# Mutating a minibinder against a Desulfoluna flavodoxin domain

The target was a flavodoxin domain-containing protein from Desulfoluna.

Target sequence: MRKTLLVFYSRSGTTKALAEKIRARLGCDVDMEEVIDLKGRDGFFGNLTGGIDALFQRQTDIGSSTHDASGYDRIIIGTPVWYGNLAPAIRTWITQNATHINGSAMGFFCTFAGKGDARAGKKFQGVAKPMAPAFLSVQNGEKDEITLGKVAAFAESLT

Starting binder sequence: GKVTIILQFDDDVEDDIAEFFVDFHENGPAKAKVKDEESKKIVKGLTVKANFNENTKILTAIFQQDDEELSKKLVKKLAKVLQ

Predicted structure:
Amino acid sequence: MRKTLLVFYSRSGTTKALAEKIRARLGCDVDMEEVIDLKGRDGFFGNLTGGIDALFQRQTDIGSSTHDASGYDRIIIGTPVWYGNLAPAIRTWITQNATHINGSAMGFFCTFAGKGDARAGKKFQGVAKPMAPAFLSVQNGEKDEITLGKVAAFAESLT
Amino acid sequence: GKVTIILQFDDDVEDDIAEFFVDFHENGPAKAKVKDEESKKIVKGLTVKANFNENTKILTAIFQQDDEELSKKLVKKLAKVLQ
Repeated sequence: MRKTLLVFYSRSGTTKALAEKIRARLGCDVDMEEVIDLKGRDGFFGNLTGGIDALFQRQTDIGSSTHDASGYDRIIIGTPVWYGNLAPAIRTWITQNATHINGSAMGFFCTFAGKGDARAGKKFQGVAKPMAPAFLSVQNGEKDEITLGKVAAFAESLT
Repeated sequence: GKVTIILQFDDDVEDDIAEFFVDFHENGPAKAKVKDEESKKIVKGLTVKANFNENTKILTAIFQQDDEELSKKLVKKLAKVLQ
């Protein structure tokens, strides 16, 4: 039985909702780590900082972790897609934990508005350097029935 | 007054910058949700025009706020965004 850490960033709750569906499908032995971006990302100026920081592939100040990534057999990473990129908070978490993210089963999931999910997946591979990760992308506003089917397939590929 | 932001990107940038430019230009201050009272005042009278030159990879954004006092506050906010 694999012990899983599900690490995600969510600004509006959309990515968090997907993370919860994935946890529910995987069952017990999943710990959840929500990465907190200490920089303001809401409102007009927050959206502007978010877009610029994502486009320049910047890191940010993140809250303290409550879980030690080295204690897990499997790491699942989740982010919203910001202009084809990872959100800065999740990029930061990956970079800070790079030496502990090796070899075992990895999953990547993202939420996106219209496009950029494939590009974000490529950016994830460049930062995390996983071997053949499982990949899930869900468009915002997608019907729950379709999303849950994708989640089931994603969970199967992680076993 | 007017505040101009100029961003130079590398030649190997993806369409992501074009997407940011369109989204920012189309969905700018008129559609923004802002809770902070100072930001609400700045955004209410704010117009934004943006251009992206695909050959030079330069994004130019012009922020216009006619109220002089709010324009000074806008400059301060934009400087912080670029940090």

All structures and binding outcomes described here were computed by a predictive model, and none was measured.

## The patch around target Phe44

Mutant 1. If the binder took on p.Val34Asp, the prediction was for enhanced engagement with the target. Val34, in a binder loop, had only grazed target Phe44. Asp34 settled against target Gly43 and hydrogen-bonded to the backbone of Phe44. A carboxylate can accept a hydrogen bond from a backbone NH, which a valine side chain cannot, and this probably explained the gain. The mutant became the incumbent.

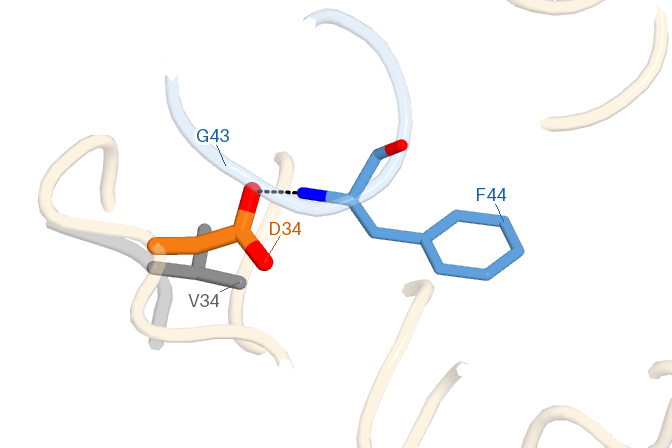
Binder p.Val34Asp beside target Gly43 and Phe44, with the old side chain in gray, the new one in orange and target residues in blue. Only one of the repeated predictions is pictured each time, with dashes for its possible hydrogen bonds; only those that persist from model to model count as bonds in the text.

Mutant 2. Next came p.Phe24Met, which left predicted affinity about level with the incumbent's. In the binder's first helix, Phe24 had rested on target Phe44, Asn47 and Leu48, whereas methionine reached only Leu48. A flexible hydrophobic side chain apparently served about as well as the ring. The incumbent kept Phe24.

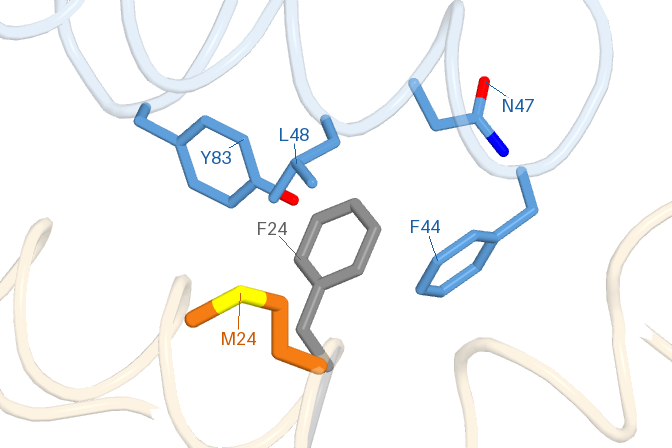
Binder p.Phe24Met with target Phe44, Asn47, Leu48 and Tyr83.

Mutant 3. With p.Phe63Glu in place, the binder was predicted to fall far short of the incumbent. Phe63, on the binder's third strand, had lain against target Phe44 and Leu48. The mutant could not be placed on the target with confidence, so its contacts were unknown. Putting a charge in hydrophobic surroundings was a plausible cause, and the mutation was dropped.

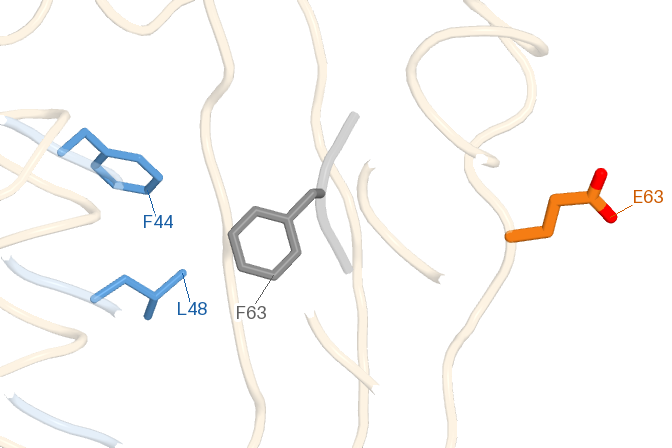
Binder p.Phe63Glu laid onto the earlier design's pose, with target Phe44 and Leu48.

Mutant 4. For p.Asp34His, computed binding was lower than the incumbent's. Histidine still touched target Gly43 but lacked the hydrogen bond to the Phe44 backbone. Nearby, binder Lys33 gained a backbone-to-backbone hydrogen bond with target Gly43, and binder Lys35 a salt bridge with target Asp42. These seemingly did not make up for the lost bond, and Asp34 stayed.

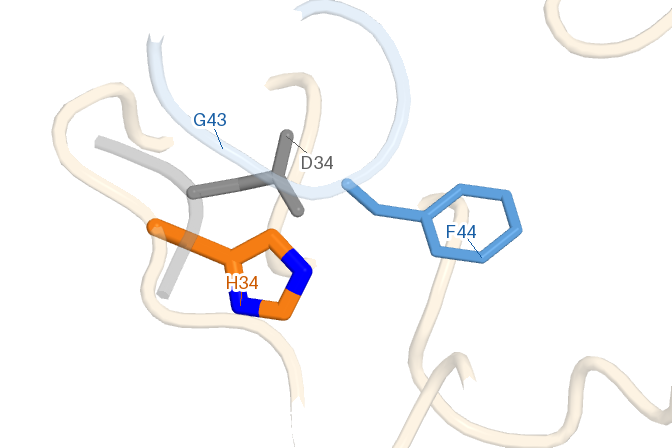
Binder p.Asp34His with target Gly43 and Phe44.

Mutant 5. The predicted change in binding for p.Asp34Leu was a large decrease from the incumbent. Leucine merely brushed target Phe44, losing both the Gly43 contact and the backbone hydrogen bond. It resembles aspartate in shape but is nonpolar, which suggested that the carboxylate was what counted in this loop. The mutant was set aside.

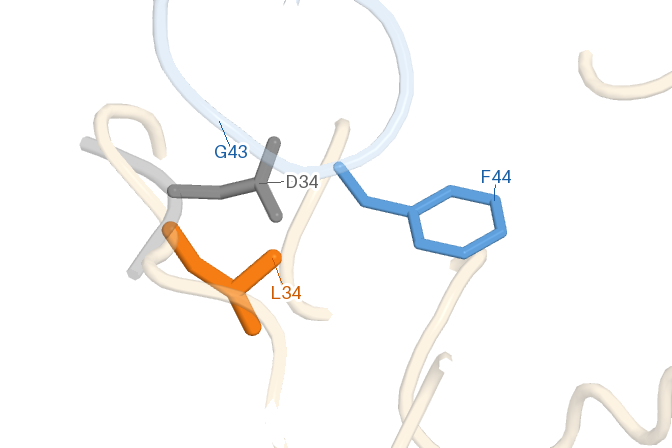
Binder p.Asp34Leu with target Gly43 and Phe44.

## Polar edges and hydrophobic center

Mutant 6. A binder carrying p.Asp16Thr was expected to keep roughly the incumbent's affinity. Asp16, in the binder's first helix, had contacted target Tyr83 and formed a salt bridge with target Arg119. Threonine touched both but had no charge to pair. The bridge appeared dispensable, as ion pairs often are when water competes for them. The incumbent was unchanged.

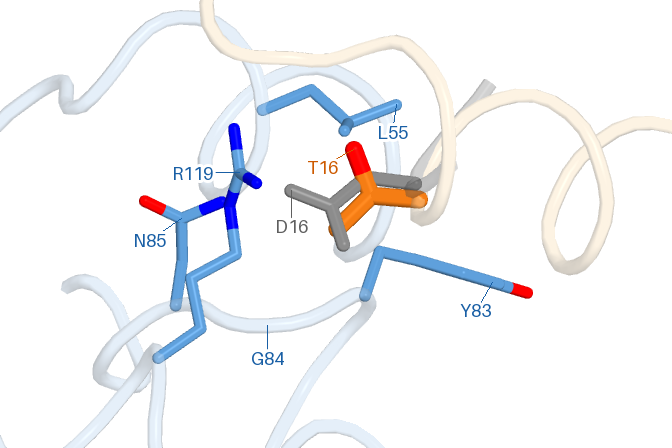
Binder p.Asp16Thr with target Leu55, Tyr83, Gly84, Asn85 and Arg119.

Mutant 7. When the binder took on p.Phe63Asn, its modelled engagement was severely impaired relative to the incumbent. The ring that had met target Phe44 and Leu48 was gone, and again no reliable bound arrangement emerged. Since asparagine is neutral, the trouble at this strand position seemed to extend beyond charge to polarity. Phe63 was retained.

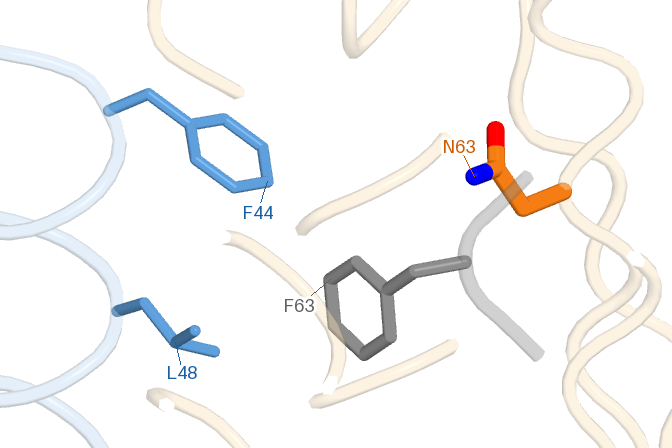
Binder p.Phe63Asn with target Phe44 and Leu48.

Mutant 8. The next mutation was p.Val13Tyr. Relative to the incumbent, predicted affinity was neither clearly raised nor lowered. Val13, in a binder loop, had scarcely reached target Leu55, while the longer tyrosine hydrogen-bonded to target Gln57. That bond may only have replaced bonds to water. The tyrosine was not carried forward.

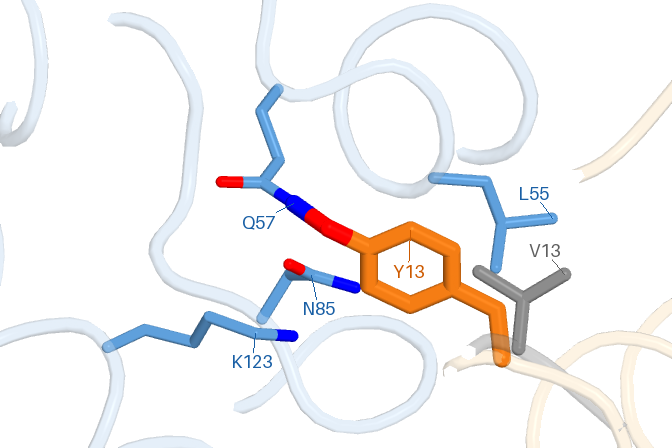
Binder p.Val13Tyr with target Leu55, Gln57, Asn85 and Lys123.

Mutant 9. With p.Ile42Trp in place, the binder greatly underperformed the incumbent in predicted binding. Ile42, in the binder's second helix, had leaned on target Phe45, and tryptophan reached Phe44 as well. However, binder Asp34 lost both its Gly43 contact and its bond to the Phe44 backbone. Binder Val81 traded target Leu48 for Ile52 and gained a backbone hydrogen bond to target Arg58. The bulky indole probably disturbed more valuable contacts than it added, and Ile42 stayed.

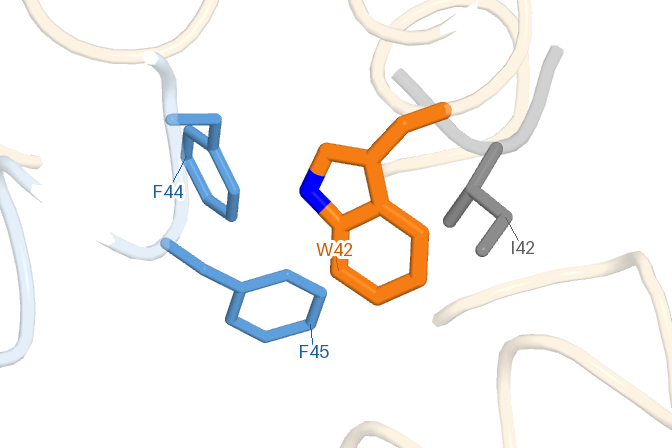
Binder p.Ile42Trp with target Phe44 and Phe45.

## Along the binder's first helix

Mutant 10. For p.Phe20Leu, computed binding was higher than the incumbent's. Binder Phe20 had spanned target Leu48, Gly51, Ile52, Leu55 and Tyr83. With the smaller leucine the binder shifted on the target, and Leu20 lay against target Tyr83 and Lys115. Binder Asp12 gained a salt bridge with target Lys123, and binder Glu14 packed and paired with target Arg119. Meanwhile binder Asp16, Glu19 and Asp23 lost contacts with target Tyr83. The benefit probably came from the repositioning as a whole, since leucine itself covered less of the target. This mutant, carrying p.Val34Asp+p.Phe20Leu, became the incumbent.

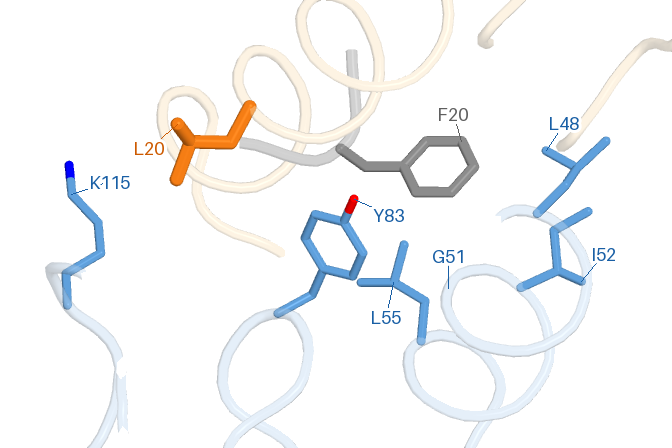
Binder p.Phe20Leu with target Leu48, Gly51, Ile52, Leu55, Tyr83 and Lys115.

Mutant 11. The predicted change in binding for p.His25Leu was a large increase over the incumbent. Binder His25 had sat against target Leu48, yet Leu25 only skimmed Phe44 and Leu48, so its own contacts did not explain the result. Elsewhere, binder Phe24 picked up target Phe44 and Leu48, and binder Asp16 reached target Lys115. Binder Glu14 let go of target Arg119, and binder Leu78 of target Phe45. Leucine favors helices more than histidine does and may have helped to seat this one. The mutant became the incumbent.

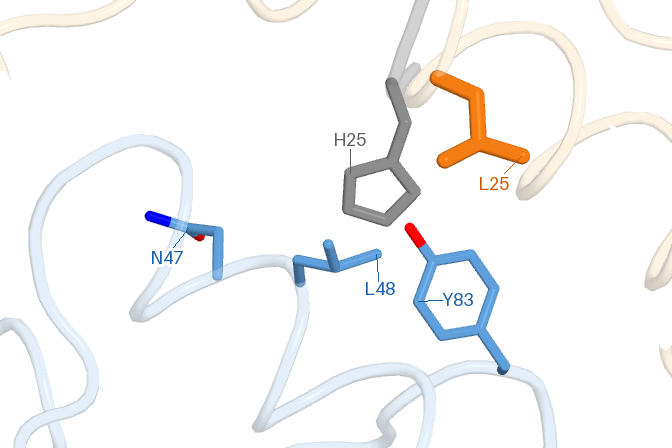
Binder p.His25Leu with target Asn47, Leu48 and Tyr83.

## Facing target Phe44 and Phe45

Mutant 12. Introducing p.Phe63Leu was expected to leave the incumbent's affinity essentially intact. Unlike Phe63, which met target Phe44 and Leu48, leucine made no consistent contact with the target. Set beside the glutamate and asparagine results, this suggested that the position needed hydrophobic character, perhaps for the binder's own core, more than direct contact. The incumbent kept Phe63.

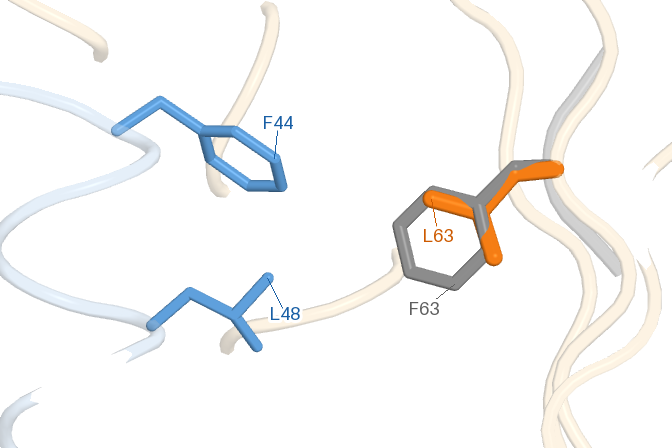
Binder p.Phe63Leu with target Phe44 and Leu48.

Mutant 13. If the binder took on p.Lys77Arg, engagement was predicted to hold near the incumbent's level. From the binder's third helix, either residue lay against target Phe45, presumably because both offer a long side chain suited to an aromatic ring. Lys77 remained.

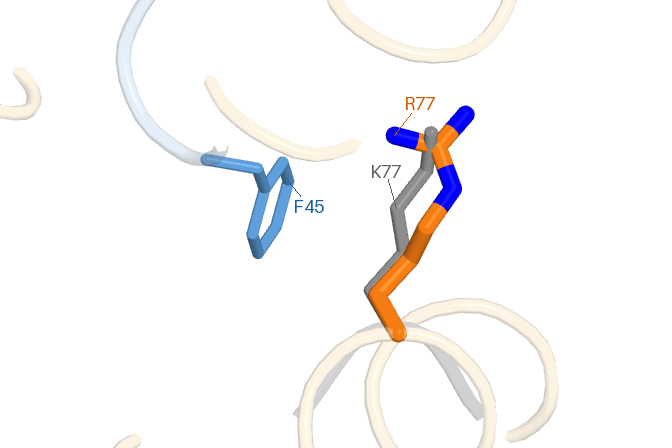
Binder p.Lys77Arg with target Phe45.

## Near target Arg58 and Lys115

Mutant 14. In the case of p.Gln83Arg, modelled affinity stayed about where the incumbent's was. At the binder's C-terminus, glutamine and arginine alike made only glancing contact with target Arg58, so there was probably little to gain or lose. The mutation was not kept.

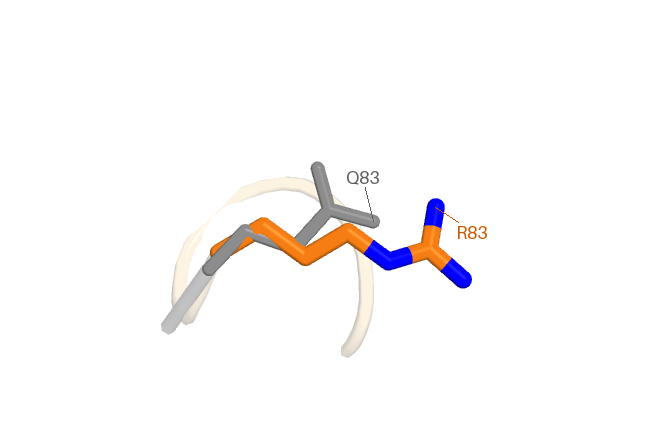
Binder p.Gln83Arg, with no target residue close enough to be drawn.

Mutant 15. For p.Asp16Glu, predicted binding was steady against the incumbent. Glutamate preserved the packing and salt bridge that binder Asp16 had made with target Lys115, although binder Ile17 and Leu20 lost touch with that lysine. Either length of acid seemed to fit, and the incumbent stood.

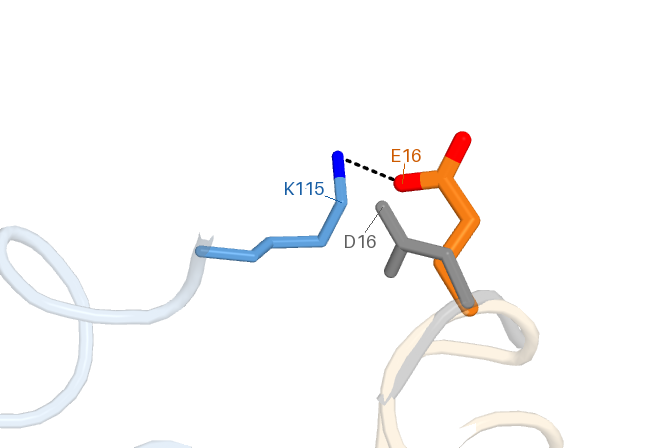
Binder p.Asp16Glu with target Lys115.

## The interface as a whole

The best design was mutant 11, carrying p.Phe20Leu+p.His25Leu+p.Val34Asp. It was predicted to bind far better than the starting design, and its interface was modelled with confidence.

Final binder sequence: GKVTIILQFDDDVEDDIAELFVDFLENGPAKAKDKDEESKKIVKGLTVKANFNENTKILTAIFQQDDEELSKKLVKKLAKVLQ

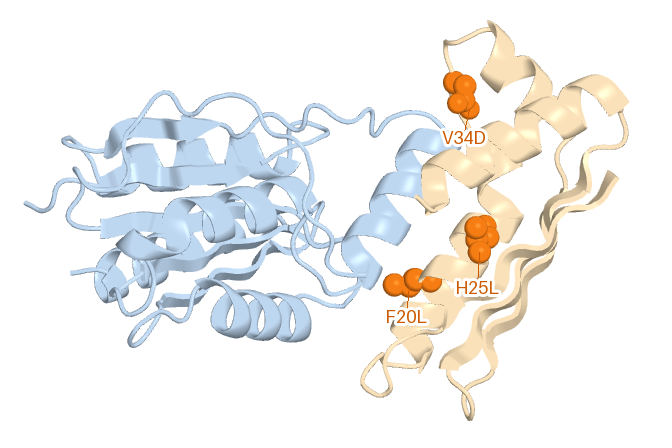
The whole final complex, with the target in pale blue, the binder in pale orange and side chains that differ from the start as orange spheres.

The predictions favored a hydrophobic binder face over the target's exposed helical residues. Binder Phe24, Pro29, Ala32, Val43, Leu46 and Phe63 surrounded target Phe44, while binder Ile42, Val43, Leu74 and Lys77 met target Phe45. Binder Phe21 covered target Leu48, Gly51, Ile52, Leu55 and Tyr83, the patch once held by Phe20, and binder Leu7 and Phe9 reached target Phe56. Many of these positions, including Phe21, were never mutated, so their importance was inferred from contacts alone.

Among the binder positions tested, the predictions favored aspartate at 34 to bond with the target backbone, and leucine at 20 and 25. They accepted phenylalanine or methionine at 24, phenylalanine or leucine at 63, and lysine or arginine at 77. Acidic binder residues complemented the target's basic side chains, with Asp12 facing Arg119 and Lys123 and Asp16 facing Lys115, although the charge at 16 had been dispensable in the earlier pose. The changes to avoid, according to the predictions, were a polar or charged residue at 63, the bulk of tryptophan at 42, and any replacement at 34 that gave up the hydrogen bond to the backbone of target Phe44.